The target is a Rieske domain-containing protein from Bacteroidota, and the sequence here may cover just one of its domains. Rieske domains typically hold an iron-sulfur cluster used in electron transfer.

Target sequence: MLYTWHLVEGILFSAMEENKMHDFLVGDKQVALLKKNNTLHAFAATCPHAGARLCDGWLDAQGRIVCPLHKYRFDPANGRNTSGEGYKLKTYPVEIREDYIYIGL

Starting design, a helical minibinder of 78 residues: PSPEEMRELQEMLDEMERLVEEIERLPPGEGARKLRPYRIVIRAMREGPEPEDVPQMIAHLADKIRELRRMLRRLRQQ

Co-folded model of the target and the binder:
């Protein structure tokens, strides 16, 4: 798979709180970041079902992203919808370089 | 979840709703556009909260209430 590394402006990995989602415009895409267990997950900022902003939602007890509109649940590591059949959440490669965050788009 | 956690969740949802209503009573139209995400969360959490998720929901609402309180303070200073 081919992609280009983009710097996420305005945030350092060490400054991110665990289990909180933040979204950023990276290139021309809205990307959400989640720090979990001192690792970083990047995924599309909008829910694939109906386009709700995922950062307005929450994490469940299992660390899945819960969309606030219809409560679809996604695994942040692989984008798998674990609420049943249907929509998969696009995820992106992440690298941390000297506390700066890069996403493969 | 404990009965105490369920009461805390409901109290936080009530507080969040009161803050939203107070902001809506202030004159600037920008407030209305900024309130939609909060109303969506309130509705979602009142409509059958999954009991095992309640501690995470409480943590999320605490952040949202702080955001709304900052918004209200700023709007009252305009």
């Amino acid at each position: 798979m081919l992609y280009t590394w983009h710097l996420v402006e305005g945030i350092l990995f060490s400054a991110m709180e665990e289990n909180k989602m933040h979204d950023f415009l990276v290139g021309d895409k809205q990307v959400a970041l989640l720090k979990k267990n001192n690792t970083l997950h990047a995924f599309a900022a909008t829910c694939p079902h109906a386009g709700a902003r995922l950062c307005d939602g929450w994490l469940d007890a299992q660390g899945r992203i819960v969309c606030p509109l219809h409560k679809y649940r996604f695994d942040p590591a692989n984008g798998r919808n674990t609420s049943g059949e249907g929509y998969k959440l696009k995820t992106y490669p992440v690298e941390i370089r000297e506390d700066y965050i890069y996403i493969g788009l | 979840p404990s009965p105490e956690e369920m009461r805390e969740l409901q109290e936080m949802l009530d507080e969040m709703e009161r803050l939203v209503e107070e902001i809506e009573r202030l004159p600037p139209g920008e407030g209305a556009r900024k309130l939609r995400p909060y109303r969506i969360v309130i509705r979602a959490m009142r409509e059958g909260p999954e009991p095992e998720d309640v501690p995470q929901m409480i943590a999320h609402l605490a952040d949202k209430i702080r955001e709304l309180r900052r918004m209200l303070r700023r709007l009252r200073q305009q």

The site on the target includes the strand residues Trp58, Leu59, Asp60, Lys71 and Arg73, the helical Asp56, and the loop residues Lys20, Gly57, Ala61, Gln62, Pro68 and Leu69. The binder meets this mix of hydrophobic and charged groups with its second and third helices and the loop between them.

Each variant is built on the best design so far, called the template, and compared with it. All mutations are in the binder. The structures and the changes in binding are computed predictions, not measurements.

## Variant 1: E30A

The binder's Glu30 sits in a loop and has no lasting contact with the target. Were it to become alanine, the predicted result would be essentially no change in binding. Ala30 does not engage the target either, so the acid seems dispensable. The starting design remains the template.

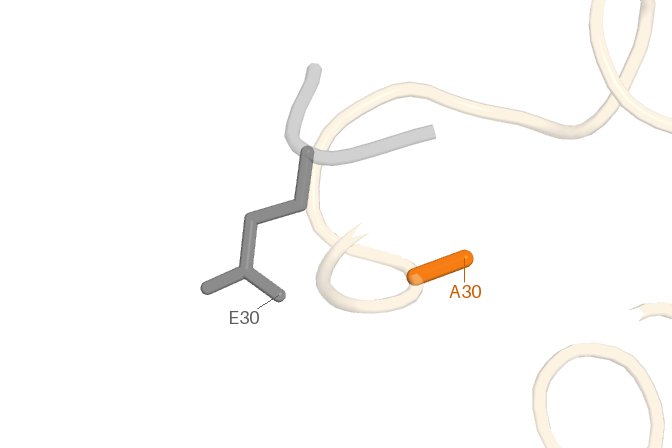
E30A, with the old binder laid onto the new pose: the old side chain is gray, the new one orange, and target residues, blue in these close-ups, are too distant to appear. Only one of the repeated predictions is pictured each time, with dashes for its possible hydrogen bonds; the text follows the consensus of the predictions, so the two can differ.

## Variant 2: H60F and R66A

On helix 3, the binder's His60 hydrogen-bonds to the backbone of target Gly57 and rests against target Trp58. Binder Arg66 lies near the target's Lys20, a like charge. Set against the template, this variant is predicted to bind better.

Phe60 gives up the hydrogen bond but lies against both Gly57 and Trp58, while Ala66 makes no persistent contact. A nonpolar ring may suit the tryptophan, and removing the arginine may relieve repulsion, though neither effect is isolated. Both mutations enter the template.

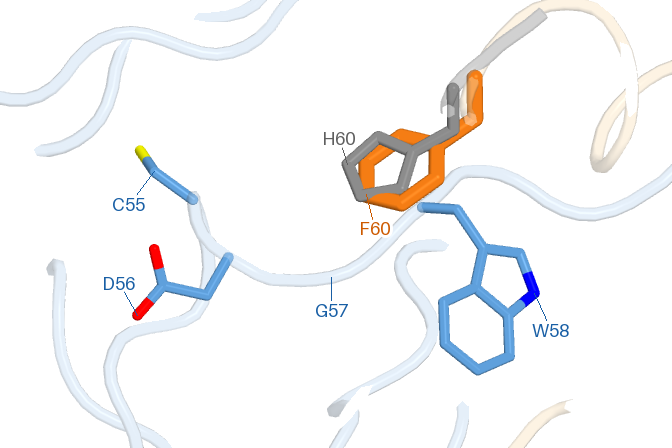
H60F beside the target's Cys55, Asp56, Gly57 and Trp58.

## Variant 3: M45L and E47D

On helix 2, binder Met45 leans on the target's Trp58, and binder Glu47 makes a backbone hydrogen bond to the target's Lys71. Predicted affinity for this pair is compromised.

Leu45 still meets Trp58, but Asp47 only grazes Lys71, and binder Gln56 loses touch with target Asp60. These conservative swaps may shift how the binder sits. Neither is kept.

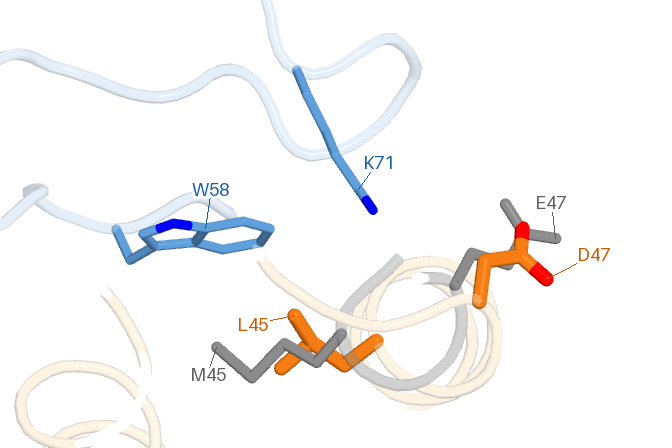
M45L and E47D with the target's Trp58 and Lys71.

## Variant 4: M57L and D63Q

On helix 3, binder Met57 touches the target's Trp58, and binder Asp63 forms a salt bridge with the target's Lys20. The predicted effect on binding, judged against the template, is a reduction.

Leu57 stays against Trp58, but the neutral Gln63 hardly reaches Lys20. The binder also loses Glu47's hydrogen bond to target Lys71 and Gln56's contact with target Asp60. Breaking the salt bridge could contribute, but the leucine may too. The template stands.

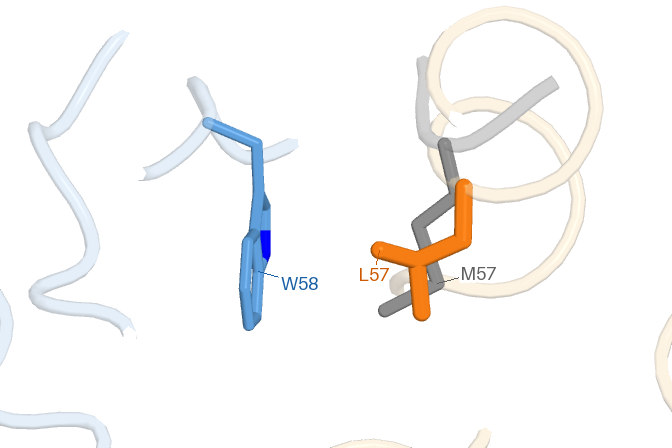
M57L next to the target's Trp58.

## Variant 5: E21N and L26I

Binder Glu21 is in helix 1 and Leu26 is in the following loop, and neither holds a contact with the target. If the binder took on both mutations, binding would be expected to improve.

Asn21 and Ile26 also stay off the interface, so contacts do not explain the gain. An effect on the binder's own fold is possible. Both are carried forward.

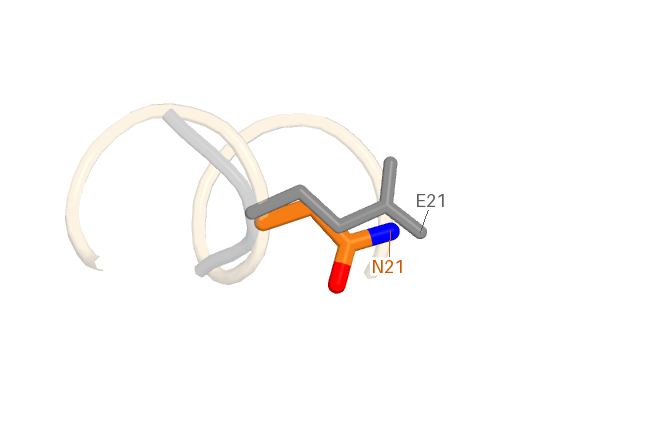
E21N, with no target residue near enough to draw.

## Variant 6: R39Y and M45L

Both positions are on the binder's helix 2, where Arg39 has no regular partner on the target and Met45 touches target Trp58. Compared with the template, the variant's modelled binding is far inferior.

Tyr39 finds no partner either. Leu45 keeps its contact, but binder Val41, which touches Trp58 in the current template, comes away from it. Packing around the tryptophan may be disturbed, and the pair is dropped.

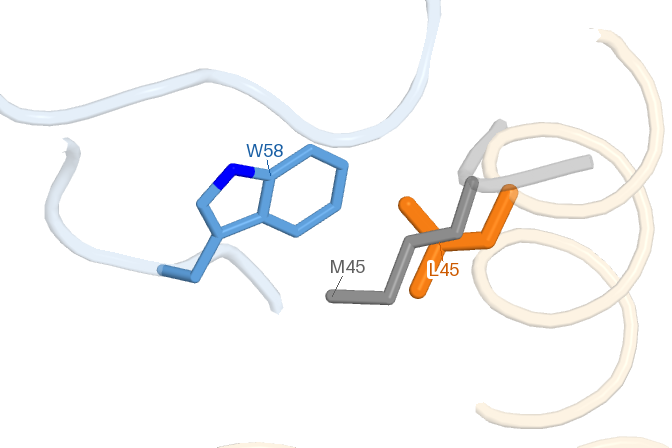
M45L at the target's Trp58.

## Variant 7: M45L

Here binder Met45, lying against target Trp58, becomes leucine with no other change. Predicted affinity is severely compromised.

Leu45 still touches the ring, but the binder's Val41 and Ala44 both lose it. Methionine is slender and flexible, and its sulfur interacts well with aromatic rings. Leucine is shorter and branched, and probably cannot fit without unsettling its neighbors. This mutation alone is enough for a large predicted loss, so Met45 stays.

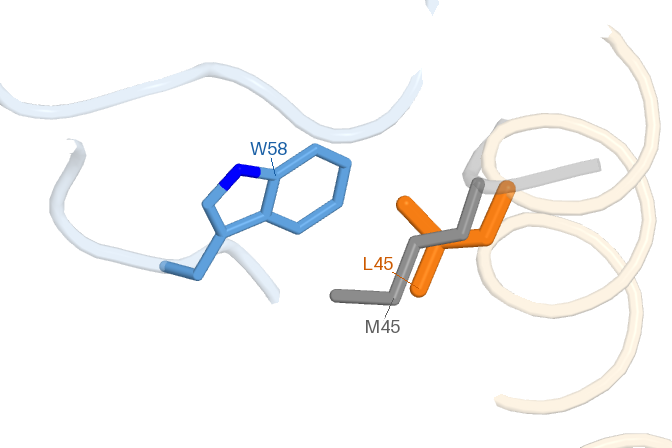
M45L alongside the target's Trp58.

## Variant 8: E52I and Q56W

On helix 3, binder Glu52 brushes the target's Ala61, while binder Gln56 lies against the target's Asp60 and Ala61. The computed effect on binding is a large reduction.

The variant cannot be placed on the target with confidence, so its contacts are unknown. Two hydrophobic side chains, one very bulky, may be a poor match for this partly polar edge. Neither is adopted.

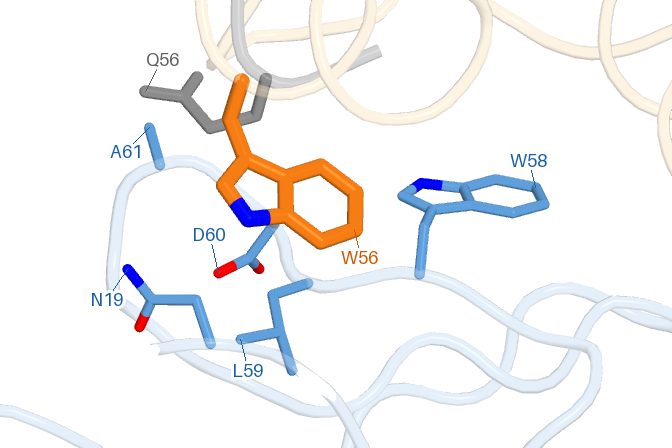
Q56W, with the variant laid onto the earlier design's pose, near the target's Asn19, Trp58, Leu59, Asp60 and Ala61.

## Variant 9: M57L and A59D

Binder Met57 contacts target Trp58, while Ala59, also on helix 3, has no stable contact with the target. Were the binder to take on this pair, the predicted result would be a loss of binding.

Leu57 remains against Trp58 and Asp59 gains no partner, but binder Val41 slips off the tryptophan. The leucine, shared with variant 4, is the likelier cause. The template is unchanged.

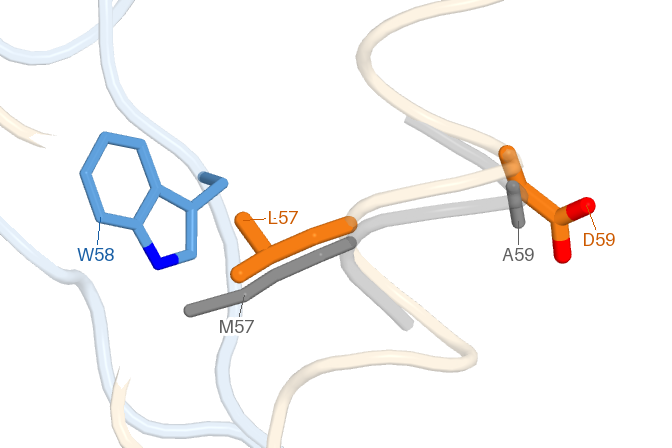
M57L and A59D, shown with the target's Trp58.

## Variant 10: M12L and M45L

Two binder methionines become leucine: Met12 in helix 1, which does not engage the target, and Met45, which meets target Trp58. Against the template, binding is predicted to be much weaker.

Leu12 stays off the interface, Leu45 touches Trp58, and binder Val41 again loses its contact there. The result resembles M45L alone, with no sign of rescue by M12L. Both are discarded.

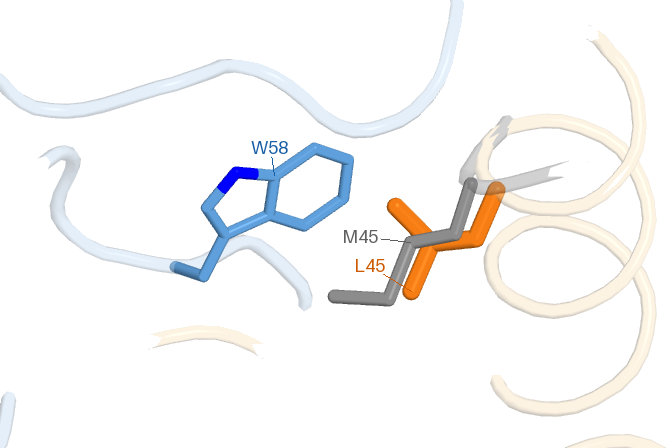
M45L and the target's Trp58.

## Variant 11: P55L and R74E

The binder's Pro55 and Arg74 belong to helix 3, and neither maintains a contact with the target. Predicted affinity is essentially unaltered.

The new side chains make no lasting contacts either. A salt bridge appears between binder Glu50 and target Lys71, but brings no clear net benefit. The template stays as it is.

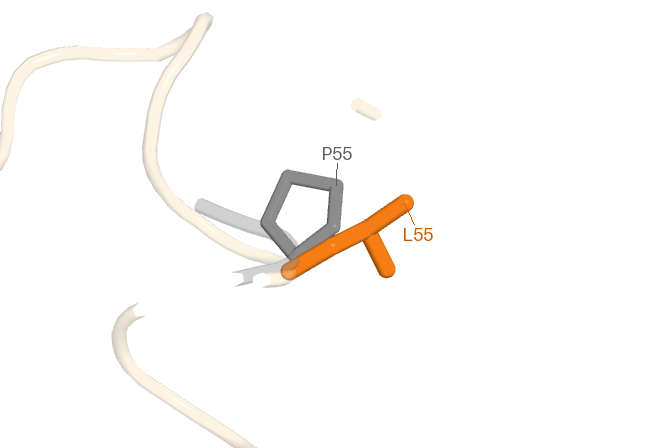
P55L, with no target residue within drawing range.

## Variant 12: M57L

Binder Met57, beside target Trp58, now becomes leucine on its own. Judged against the template, the modelled effect is a reduction in binding.

Leu57 touches Trp58, while binder Val41 no longer does. As at position 45, a branched side chain seems to disturb the surrounding packing, though the predicted cost is smaller. This mutation could account for the losses in variants 4 and 9, leaving the roles of D63Q and A59D unresolved. Met57 is retained.

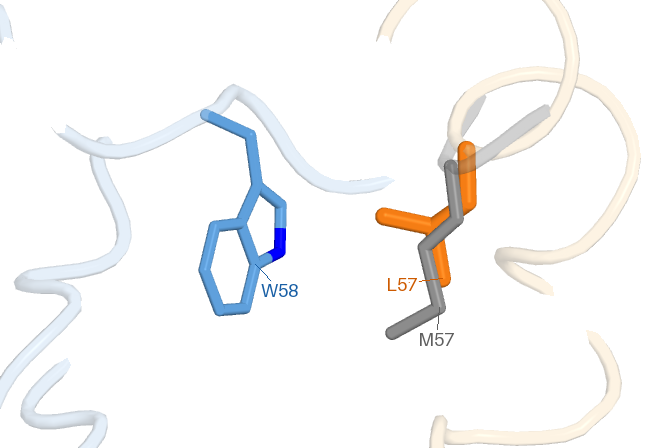
M57L beside the target's Trp58.

## Variant 13: E47K and F60L

Binder Glu47 makes a backbone hydrogen bond to target Lys71, and binder Phe60 covers target Gly57 and Trp58. With both mutations, the binder would be expected to suffer a large loss of binding.

Lys47 scarcely contacts Lys71. Leu60 keeps Trp58 but loses Gly57, and binder Val41 parts from Trp58. A positive charge near the target's lysine and the removal of a broad, flat ring are both plausible causes. Neither mutation goes forward.

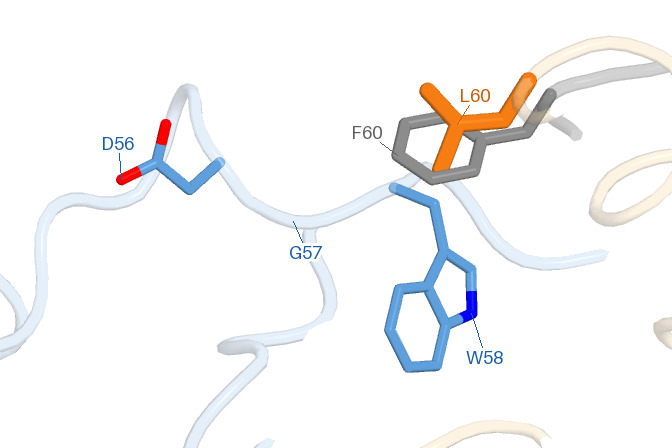
F60L with the target's Asp56, Gly57 and Trp58.

## Variant 14: E30A

The binder's loop residue Glu30, still without a partner on the target, becomes alanine in the updated template. The two designs are about equal in predicted binding. Ala30 again makes no sustained contact, suggesting that this side chain matters little in either background. Glu30 remains.

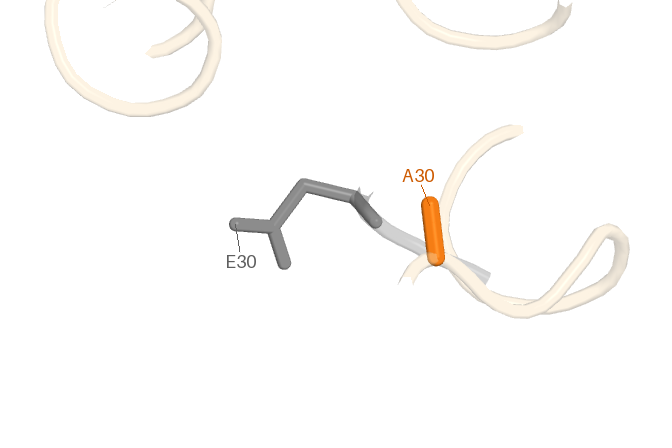
E30A, with no target residue close enough to show.

## Variant 15: E50Q and E52Y

Binder Glu50, in the loop after helix 2, began with a salt bridge to target Arg73 but now only skims it. Binder Glu52 lightly touches target Ala61. Predicted affinity for this variant is heavily compromised.

No reliable binding arrangement emerges. Removing two acids may weaken attraction to the target's basic residues, or tyrosine may fit poorly. Variant 8 also replaced Glu52 with a hydrophobic residue, but neither variant isolates it. The template is kept.

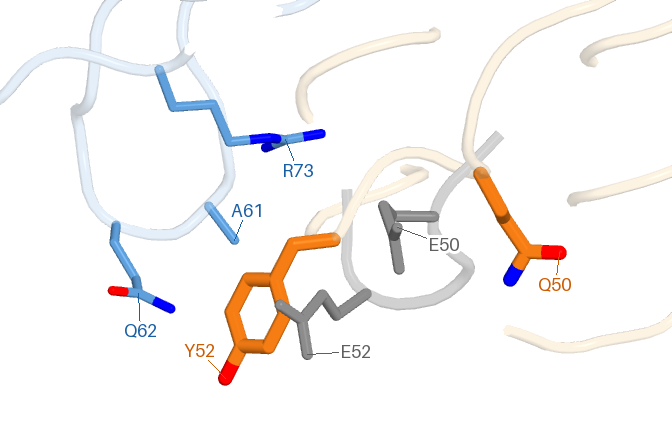
E52Y and E50Q, with the variant laid onto the earlier design's pose, near the target's Ala61, Gln62 and Arg73.

## Variant 16: M45I and M57F

The binder's Met45 and Met57 both rest against target Trp58. The predicted effect of making them isoleucine and phenylalanine is a steep reduction in binding.

The modelled complex is too uncertain to assign contacts. Both replacements are hydrophobic but less flexible than methionine, which fits the idea that shape matters around this tryptophan. Both methionines stay.

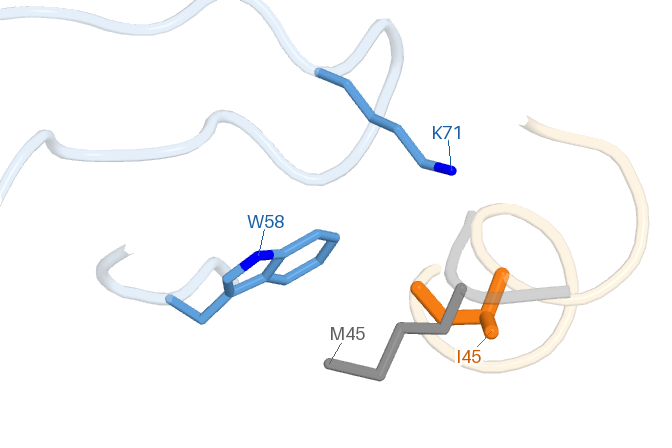
M45I with the target's Trp58 and Lys71.

## Variant 17: P49F

Binder Pro49 lies in the loop between helices 2 and 3, with no consistent target contact. Were it to become phenylalanine, the predicted result would be an improvement in binding.

Phe49 does not engage the target itself. Instead, binder Glu52 settles against target Ala61, while binder Met57 loses contact with target Trp58. Removing proline's backbone constraint may let the helices seat differently, although the contacts do not establish a cause. P49F joins the template.

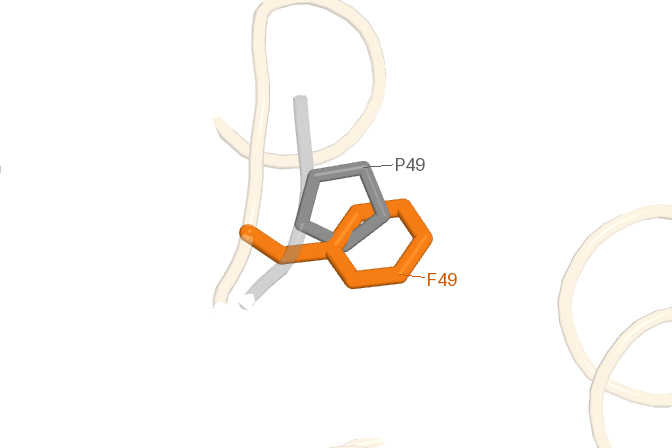
P49F, with no target residue near enough to be drawn.

## Variant 18: A44K and G48A

Binder Ala44, on helix 2, nestles against target Trp58 and Lys71 and makes a backbone hydrogen bond to the latter. Binder Gly48, in the loop, makes one to Lys71 too. Set against the template, this variant's predicted binding is far inferior.

Both hydrogen bonds survive. Lys44 still touches Lys71, and now contacts target Leu69 and hydrogen-bonds to its backbone, but it loses Trp58. A long, positive side chain may be ill suited to this spot, and alanine may strain a loop that favors glycine. Neither is kept.

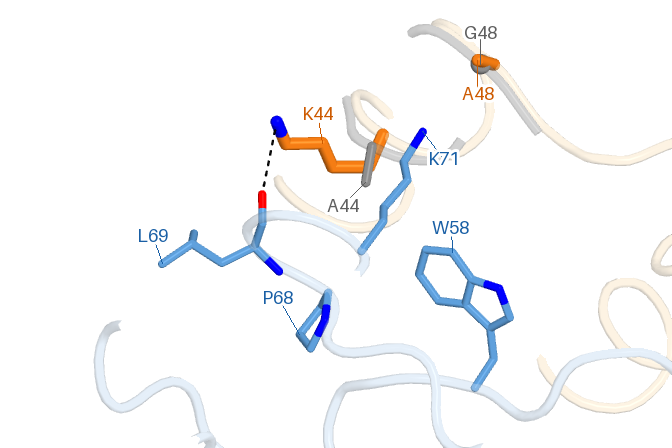
A44K and G48A with the target's Trp58, Pro68, Leu69 and Lys71.

## The final design

The best design overall is variant 17, which carries E21N, L26I, P49F, H60F and R66A. It is predicted to bind far better than the starting design, and its interface is modelled with confidence.

Final sequence: PSPEEMRELQEMLDEMERLVNEIERIPPGEGARKLRPYRIVIRAMREGFEPEDVPQMIAFLADKIAELRRMLRRLRQQ

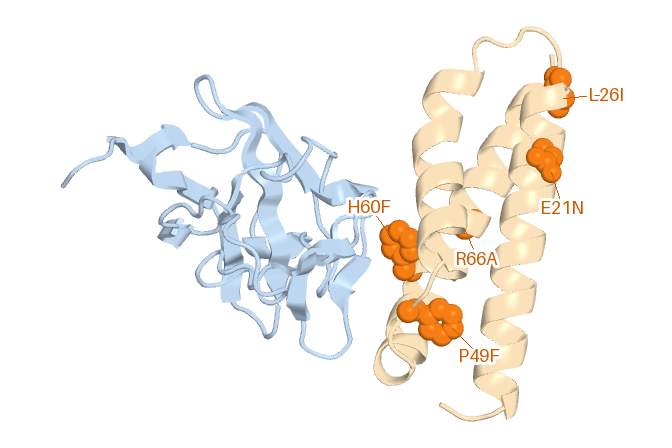
The final complex, with the target pale blue, the binder pale orange and the side chains that differ from the start as orange spheres.

## What this target wants

The predictions favor a closely fitted, nonpolar surface around the target's Trp58, supplied by binder Val41, Ala44, Met45 and Phe60. The clearest preference is for flexible methionine over leucine at binder position 45. Methionine also beats leucine at 57, although it no longer touches the tryptophan in the final model. A flat aromatic ring at 60 and small residues at 44 and 48 appear suitable, on the evidence of paired mutations. Nearby, binder Ile40 meets target Pro68 and Leu69, and binder Pro37 meets target Asp56.

Around this center, the favored design answers the target's basic residues with hydrogen bonds and acids. Binder Ala44 and Gly48 make backbone hydrogen bonds to target Lys71, binder Asp53 pairs with target Arg73, and binder Asp63 pairs with target Lys20. Binder Glu52, Asp53 and Gln56 line the target's Asp60 and Ala61 edge.

The predictions argue against branched replacements for the two interface methionines and, less firmly, against large hydrophobic residues at binder positions 52 and 56 or positive charges near the target's lysines. They also favor looking beyond direct contacts, since P49F and the pair E21N and L26I improve modelled binding without touching the target.